Student: The target is RNA polymerase subunit sigma-24 from Bacteroidota: MTTPLITDGVLIKRYIDGNNAAFETLLKRHRSRILSSIYLLVGDRYVAEDIFQETFIKVIHSIQKGKYNHEDKFLPWVLRIARNMSIDTIRARKRMPVVVDTEGRDVFDSLGITVESQEEYRVAKDDIDILRQWIWELPEDQREVLILRQYADLSFKEIAALTETNINTCIGRMHYAILNLRKKMQKSVAKVK

The starting minibinder is: MSSEKKSLALTIIILLVVNNPALSKAIQRILDDDDDDDDDDKIDRILRILSRRQLRRLARFLGIDDDDIDDDASREELIRRIRRYLRR

Structure prediction before any mutation:
């Protein structure tokens, strides 16, 4: 987490005291990481946006009922809610999401990759679609650790707590996620794209 | 009580529009209007710039008449139900 001028805890307290602008600040601070993580989990932008909104409705209600634990970090707590909803949604649908168009650029921006020109955009779009597909081809448990570590910037300790697994399992899953992605990349380079 | 409901409604509205910068700015402009110090009027103005889909989601998230809200409810009916809820 960067060093913001006002902490999440202070923003939450201000929101409880009636300051709606504090909630807006809190929401905008975390929306990219949370929305990107949901999108990578469910693979459908519209489903991801619905889950994002439902997640924050639960967050709002929990804060208002005094059930937010100030000793816990806000982002991991919200991501736990979002992950549970994403899993429930995937199980209800039981289908592989179709990788779709330019909406993936926002996800790629979360990785710190940018596109400078129209020609670079078209090439970068093909690469983004391929990476997204490779991530979707990962075993679910490896994909989840990769997303939470790389896109949500959670520590392995936080991931272990969130997924209710031990930390060594999470580290192992990340290791094999990276290995699987490297194998796919090496095959792609050999074919000369 | 009514103040708590209005605060919750505004929070949900902020959430519904967070990914639409133009609409977020329009709502903020309404909220920052010093010439209008009537919260009921500000909320009414905000409701009238929301889409039918956004109004339906707002009503659902507020817990308004889940049994009676369906895809066929008009924008005006949704606005009337939300206004009634916020003023009670």
């Amino acid at each position: 987490m960067t060093t913001p001028l006002i902490t999440d805890g202070v923003l939450i307290k201000r929101y409880i005291d009636g300051n709606n602008a504090a909630f807006e600040t809190l929401l905008k601070r975390h929306r990219s990481r949370i929305l990107s993580s949901i999108y990578l989990l469910v693979g459908d932008r519209y489903v991801a946006e619905d889950i994002f909104q439902e997640t924050f409705i639960k967050v709002i209600h929990s804060i208002q009922k005094g059930k937010y634990n100030h000793e816990d970090k806000f982002l991991p707590w919200v991501l736990r809610i979002a992950r549970n909803m994403s899993i429930d949604t995937i199980r209800a649908r039981k289908r592989m999401p179709v990788v779709v168009d330019t909406e993936g650029r926002d996800v790629f921006d979360s990785l710190g990759i940018t596109v400078e020109s129209q020609e670079e955009y078209r090439v970068a779009k093909d690469d983004i679609d391929i990476l997204r597909q490779w991530i979707w081809e990962l075993p679910e448990d490896q994909r989840e650790v990769l997303i939470l570590r790389q896109y949500a910037d959670l520590s392995f300790k936080e991931i272990a707590a969130l997924t209710e697994t031990n930390i060594n399992t999470c580290i192992g899953r990340m290791h094999y996620a990276i290995l699987n992605l490297r194998k796919k990349m090496q095959k792609s380079v050999a074919k000369v794209k | 009580m009514s103040s708590e409901k209005k605060s919750l409604a505004l929070t949900i509205i902020i959430l519904l529009v967070v990914n639409n910068p133009a609409l977020s700015k329009a709502i903020q402009r309404i909220l920052d209007d010093d010439d209008d110090d009537d919260d009921d009027d500000k909320i009414d103005r905000i409701l009238r710039i929301l889409s039918r889909r956004q109004l339906r989601r707002l009503a659902r998230f507020l817990g308004i008449d889940d049994d009676d809200i369906d895809d066929d409810a008009s924008r005006e009916e949704l606005i009337r139900r939300i206004r009634r809820y916020l003023r009670r």

Where do they meet?

Tutor: On the target's helices. Target Tyr15, Phe23, Leu27, Phe52, Phe56, Ile57 and Ile60 form a hydrophobic patch, bordered by polar residues including Asn20, Glu24, Arg31, Glu49, Asp50 and Glu54. The binder faces it with its first and fourth helices. All structures and outcomes here are computed, not measured. Each candidate mutates the reference, the best binder so far.

Student: Is Ile14Gln predicted to bind better, worse or the same?

Tutor: Much worse. Ile14, in the binder's first helix, rests against target Asn20, Phe23 and Glu24. Glutamine yields no reliable complex to inspect, but a polar amide probably covers that surface poorly.

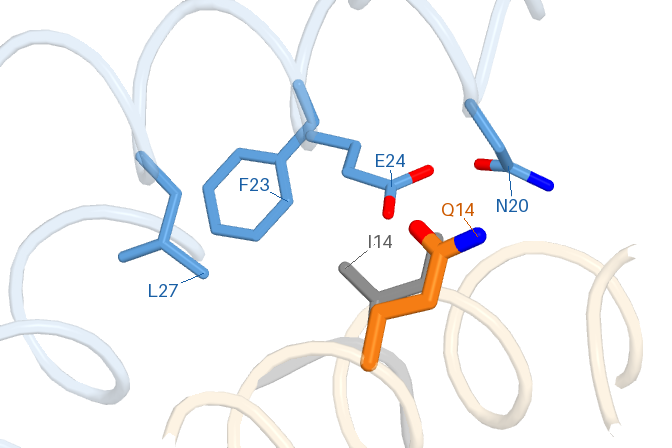
Ile14Gln near target Asn20, Phe23 and Glu24, with the old side chain gray, the new one orange and target residues blue. The close-ups each come from a single predicted structure, whose polar contacts are dashed; the text counts only contacts that most of the models share.

Student: Is Ile14Tyr predicted to strengthen or weaken binding?

Tutor: Neither; it stays about the same. Tyrosine keeps target Asn20 and Glu24 but loses Phe23. Its ring may supply nonpolar surface that glutamine lacks. The reference keeps isoleucine.

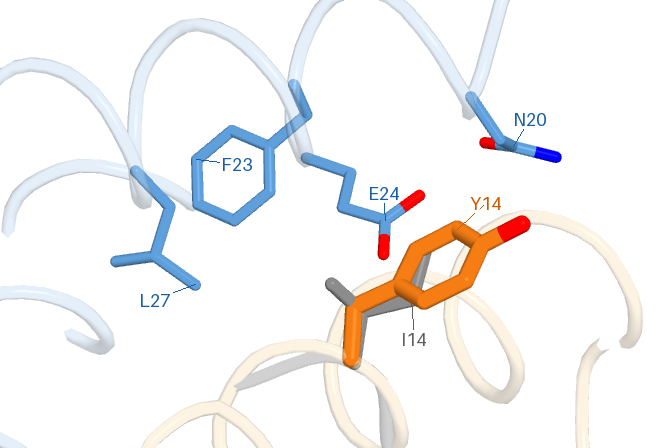
Ile14Tyr with target Asn20, Phe23 and Glu24.

Student: Is predicted binding lost with Asn19Asp?

Tutor: Yes, it declines sharply. Asn19, in the loop after the binder's first helix, hydrogen-bonds to target Arg31 and Glu49. Aspartate could attract the arginine but repel the glutamate, though the modelled complex is too uncertain to tell.

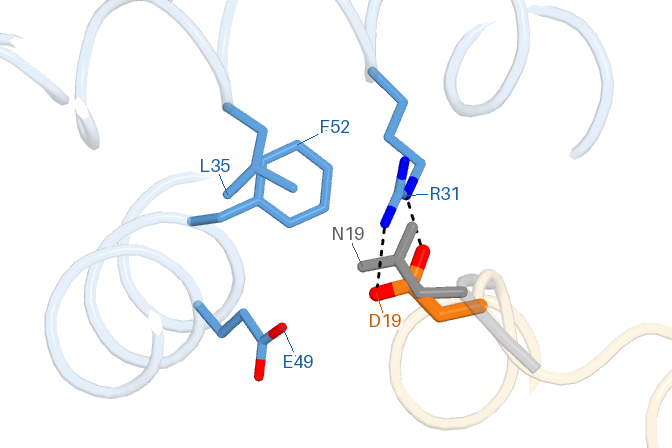
Asn19Asp with target Arg31 and Glu49.

Student: Suppose Ile12Val and Phe61Leu were present. Would the binder be predicted to be poorer?

Tutor: Yes, far poorer. Binder Ile12 and Phe61, from the first and fourth helices, both press on target Ile57, and Phe61 also meets Glu54. No convincing arrangement emerges. Smaller side chains may leave Ile57 underpacked, but neither mutation can be singled out.

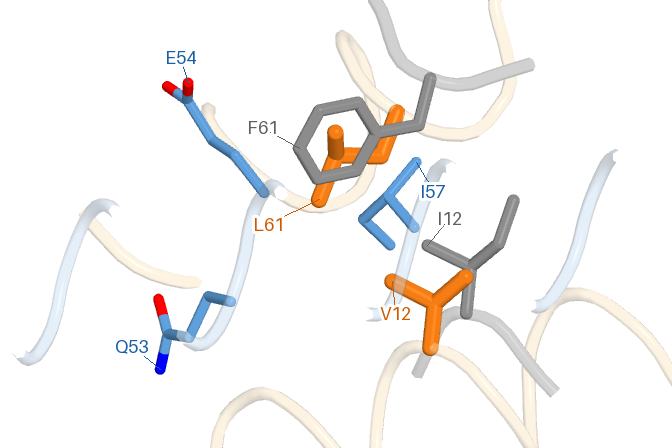
Ile12Val and Phe61Leu with target Gln53, Glu54 and Ile57.

Student: Compared with the reference, does Arg53Met with Arg57His improve predicted binding?

Tutor: No, it declines greatly. Both arginines, on the binder's fourth helix, form salt bridges with target Asp50, and Arg57 hydrogen-bonds to target Gln53. The candidate finds no dependable position, plausibly because methionine is neutral and histidine mostly so.

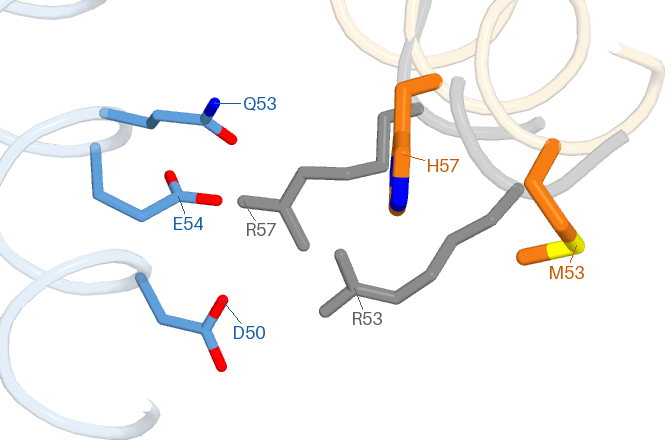
Arg53Met and Arg57His with target Asp50 and Gln53.

Student: Do Ile12Phe and Arg57Ala make the modelled binder stickier?

Tutor: No, far less sticky, and its placement is uncertain. Alanine cannot reproduce arginine's bonds to target Asp50 and Gln53, while phenylalanine may crowd target Ile57. Either could be responsible.

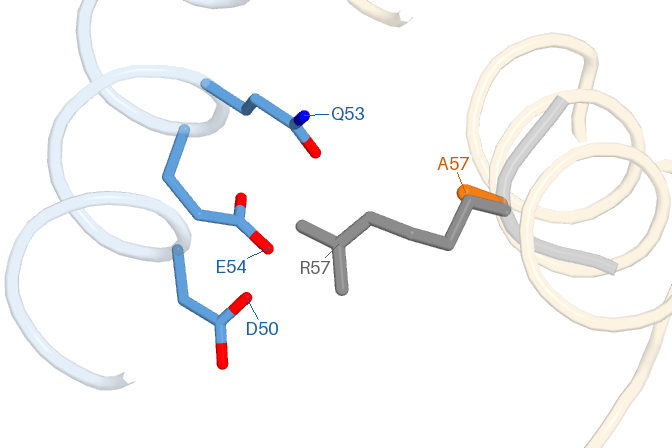
Arg57Ala with target Asp50, Gln53 and Glu54.

Student: Is Thr11Leu predicted to be better, worse or the same?

Tutor: Much worse. Binder Thr11 hydrogen-bonds to target Tyr15 and Asn20 and nestles against Tyr15, Phe23 and Ile60. Leucine gives no trustworthy structure; I suspect it is too long for that space.

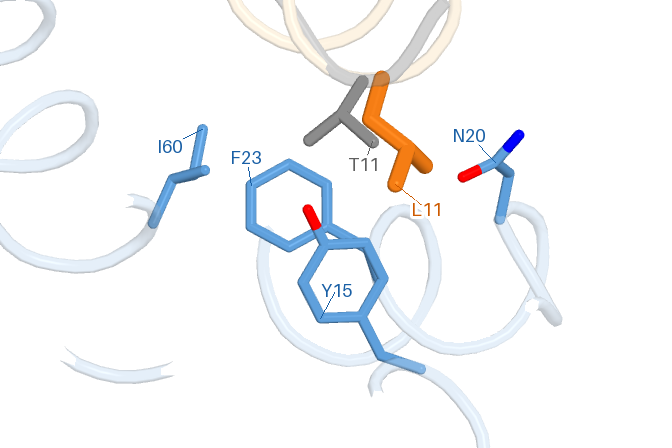
Thr11Leu with target Tyr15, Asn20, Phe23 and Ile60.

Student: Are Leu15Lys and Arg53Thr predicted to strengthen or weaken binding?

Tutor: To weaken it greatly. Binder Leu15 sits among target Leu27, Phe52, Gln53, Phe56 and Ile57. With no clear complex, I can only infer that burying lysine's charge there is costly. Threonine also gives up the salt bridge to target Asp50.

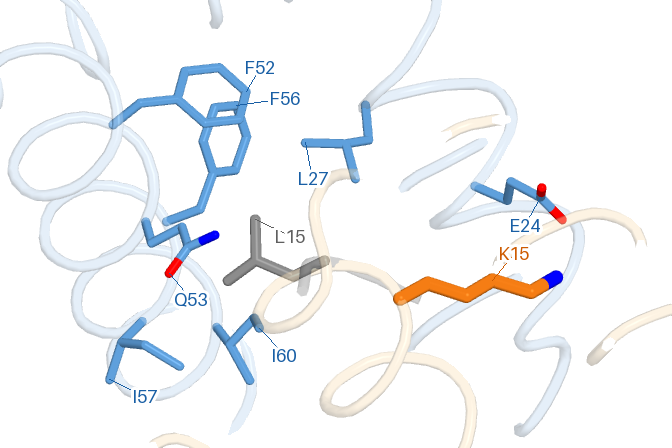
Leu15Lys with target Leu27, Phe52, Phe56 and Ile57.

Student: Is predicted binding lost with Arg57Ser?

Tutor: Yes, it falls steeply, leaving no well-defined complex. This isolates binder position 57. Short, neutral serine probably cannot replace arginine's salt bridge to target Asp50 or its reach to Gln53.

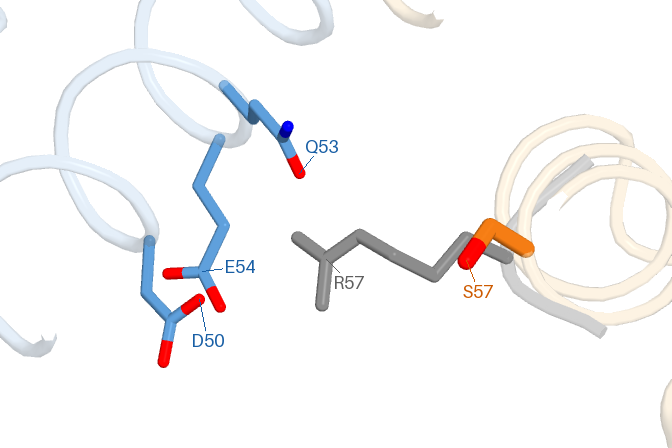
Arg57Ser with target Asp50, Gln53 and Glu54.

Student: Suppose Gln28Arg were present. Would we expect a poorer binder?

Tutor: No, a better one. Gln28, in the binder's second helix, only grazes target Glu24. Longer, positive arginine forms a salt bridge with it, which likely explains the gain. This becomes the reference.

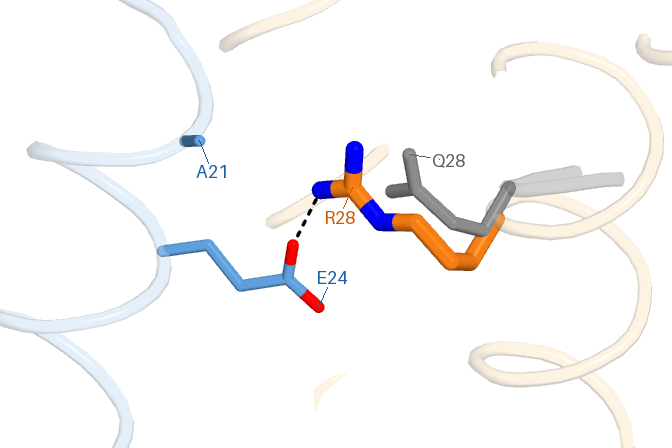
Gln28Arg with target Ala21 and Glu24.

Student: Against that reference, does Ser7Ile with Leu15Met improve predicted binding?

Tutor: No, it drops heavily, without a credible pose. Binder Ser7 only brushes target Asn20 here, while Leu15 fills the hydrophobic patch. Flexible methionine may fit less snugly, or isoleucine may be too bulky at the edge.

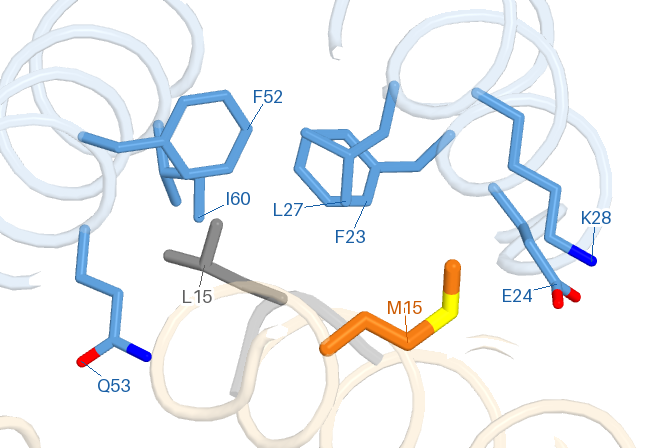
Leu15Met with target Phe23, Leu27, Phe52 and Ile60.

Student: Are Ile14Arg and Leu15Ala expected to make it stickier?

Tutor: No, much less sticky. The new contacts cannot be resolved. Arginine puts a charge where isoleucine covers target Phe23, and alanine probably leaves a hollow beside target Leu27 and Phe56.

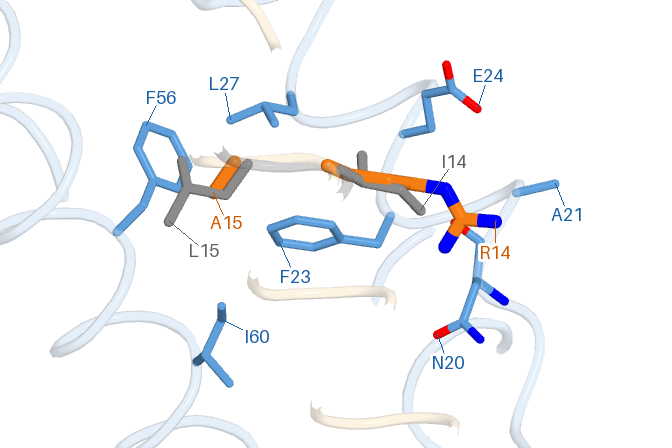
Ile14Arg and Leu15Ala with target Phe23, Glu24, Leu27 and Phe56.

Student: Is Asn19Asp with Arg57Lys predicted to be better, worse or the same?

Tutor: About the same, so the reference stands. Lysine keeps arginine's bonds to target Asp50 and Gln53, suggesting that a long positive side chain suffices. Binder Asn19 makes only glancing contacts in this reference; aspartate adds a salt bridge to target Arg31 but sits near the like-charged Glu49. Binder Leu15 and Val18 lose target Phe52. Asn19Asp's earlier penalty thus seems to depend on context, since both Arg28 and Lys57 are now present.

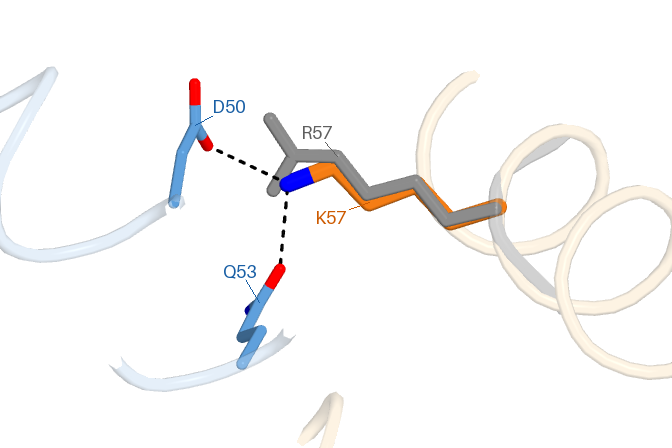
Arg57Lys with target Asp50 and Gln53.

Student: Are Thr11Pro and Ile27Val predicted to strengthen or weaken binding?

Tutor: To strengthen it greatly. Proline gives up threonine's hydrogen bonds but still fits against target Tyr15, Phe23 and Ile60, so compact shape may matter more than the hydroxyl. Binder Leu8 gains target His61, and binder Ser24 hydrogen-bonds to target Glu24 and Lys28. Binder position 27, in the second helix, has no lasting target contact either way, yet could act indirectly. The pair shares the credit and enters the reference.

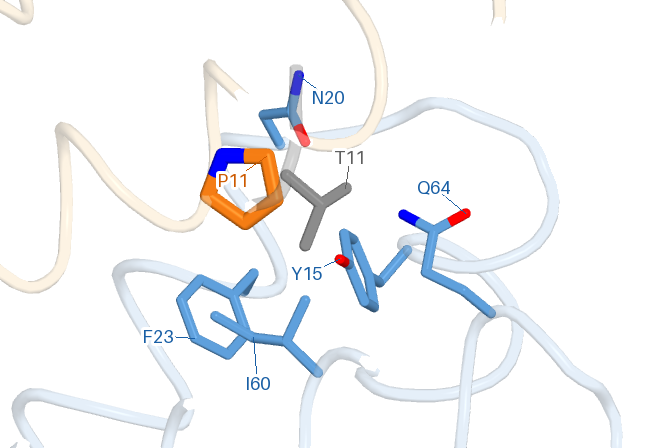
Thr11Pro with target Tyr15, Asn20, Phe23 and Ile60.

Student: Is predicted binding lost with Ser7Tyr and Pro11Glu?

Tutor: Yes, it declines markedly. Binder Ser7's backbone hydrogen bond to target Gln64 disappears, and tyrosine merely skims target Asn20. Glutamate hydrogen-bonds to target Tyr15 but loses Ile60, perhaps being too long and charged for the spot. Binder Leu8, Ile14 and Ser24 also lose contacts, and new salt bridges from Arg53 and Arg57 apparently cannot compensate.

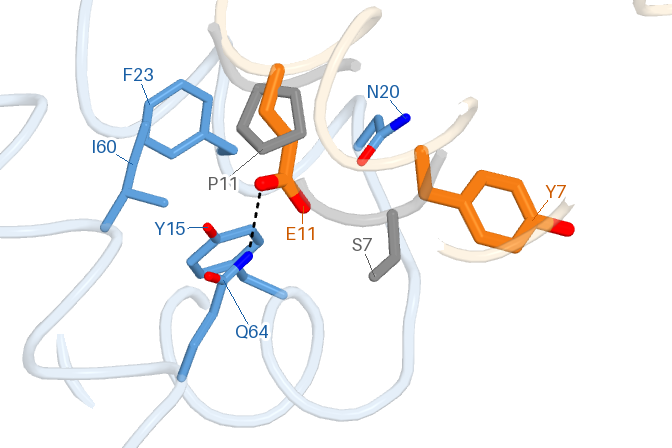
Ser7Tyr and Pro11Glu with target Tyr15, Phe23, Ile60 and Gln64.

Student: Suppose Ile12Val and Phe61Met were present. Would the prediction be a poorer binder?

Tutor: Yes, far poorer. Valine loses target Ile57 and hardly reaches Ile60. Methionine keeps Ile57 but trades target Glu54 for Gln53. Binder Leu8 gains target Gln64, but Leu15 loses Ile57 and Arg60 loses its salt bridge to target Glu54. Again, thinner packing around Ile57 is a plausible cause.

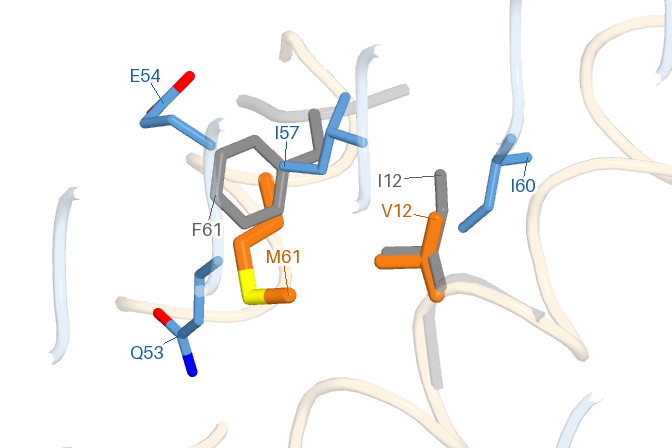
Ile12Val and Phe61Met with target Gln53, Glu54, Ile57 and Ile60.

Student: Compared with the reference, does Leu10Ile with Leu15Ile improve predicted binding?

Tutor: Yes, it improves, and both are carried forward. Binder Ile10 settles against target Asn20, which leucine scarcely meets. Ile15 exchanges target Leu27 and Phe52 for Phe23 and Ile60, keeping Gln53, Phe56 and Ile57. Branching nearer the backbone may suit these surfaces, though the two effects are inseparable. Nearby, binder Pro11 swaps target Ile60 for Asn20. Binder Asn19 and Arg53 gain contacts, while Leu8 and Ser24 lose some.

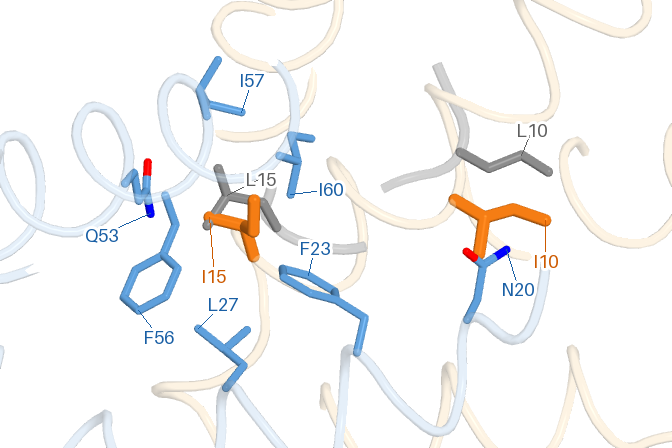
Leu10Ile and Leu15Ile with target Asn20, Phe23, Phe56 and Ile60.

Student: Do Val18Ala and Ile49Leu make the modelled binder stickier?

Tutor: No, about equally sticky, so neither is kept. Alanine, late in the binder's first helix, retains target Leu27 and Phe52 but loses Lys28. Binder Ile15 gains target Leu27 and Asn19 gains target Arg31, perhaps compensating. Binder position 49, in the third helix, has no steady target contact with either residue.

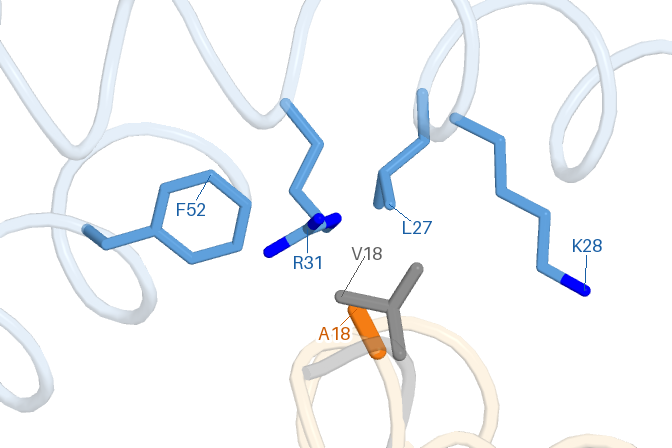
Val18Ala with target Leu27, Lys28 and Phe52.

Student: Which design is best overall?

Tutor: The one combining Leu10Ile, Thr11Pro, Leu15Ile, Ile27Val and Gln28Arg, predicted to bind far better than the start, with a confidently modelled interface: MSSEKKSLAIPIIIILVVNNPALSKAVRRILDDDDDDDDDDKIDRILRILSRRQLRRLARFLGIDDDDIDDDASREELIRRIRRYLRR

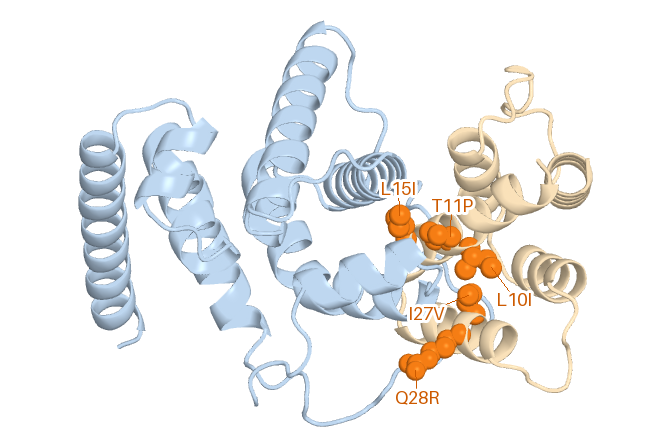
The final complex, with the target pale blue, the binder pale orange and side chains that differ from the start as orange spheres.

Student: What does this target want from a binder?

Tutor: The predictions favor closely fitted nonpolar side chains along the binder's first helix: Ile10 against target Asn20, compact Pro11 against Tyr15 and Phe23, isoleucine or tyrosine at 14, and Ile15 in the hydrophobic center. Binder Ile12 and Phe61 together cover target Ile57, while position 18 appears to tolerate a smaller residue.

Around that core, they favor positive charge: binder Arg53, Arg57 and Arg60 facing target Asp50 and Glu54, with lysine a plausible substitute at 57. Neutral Asn19 bonds to both target Arg31 and Glu49. Arg28 helps when introduced, although its salt bridge is not among the final contacts.

They disfavor long side chains at binder position 11, glutamine at 14 and loss of charge at 57. Less certainly, because the mutations come in pairs, they disfavor charged or very small residues at 15, bulk at 7, and trimming 12 and 61 together.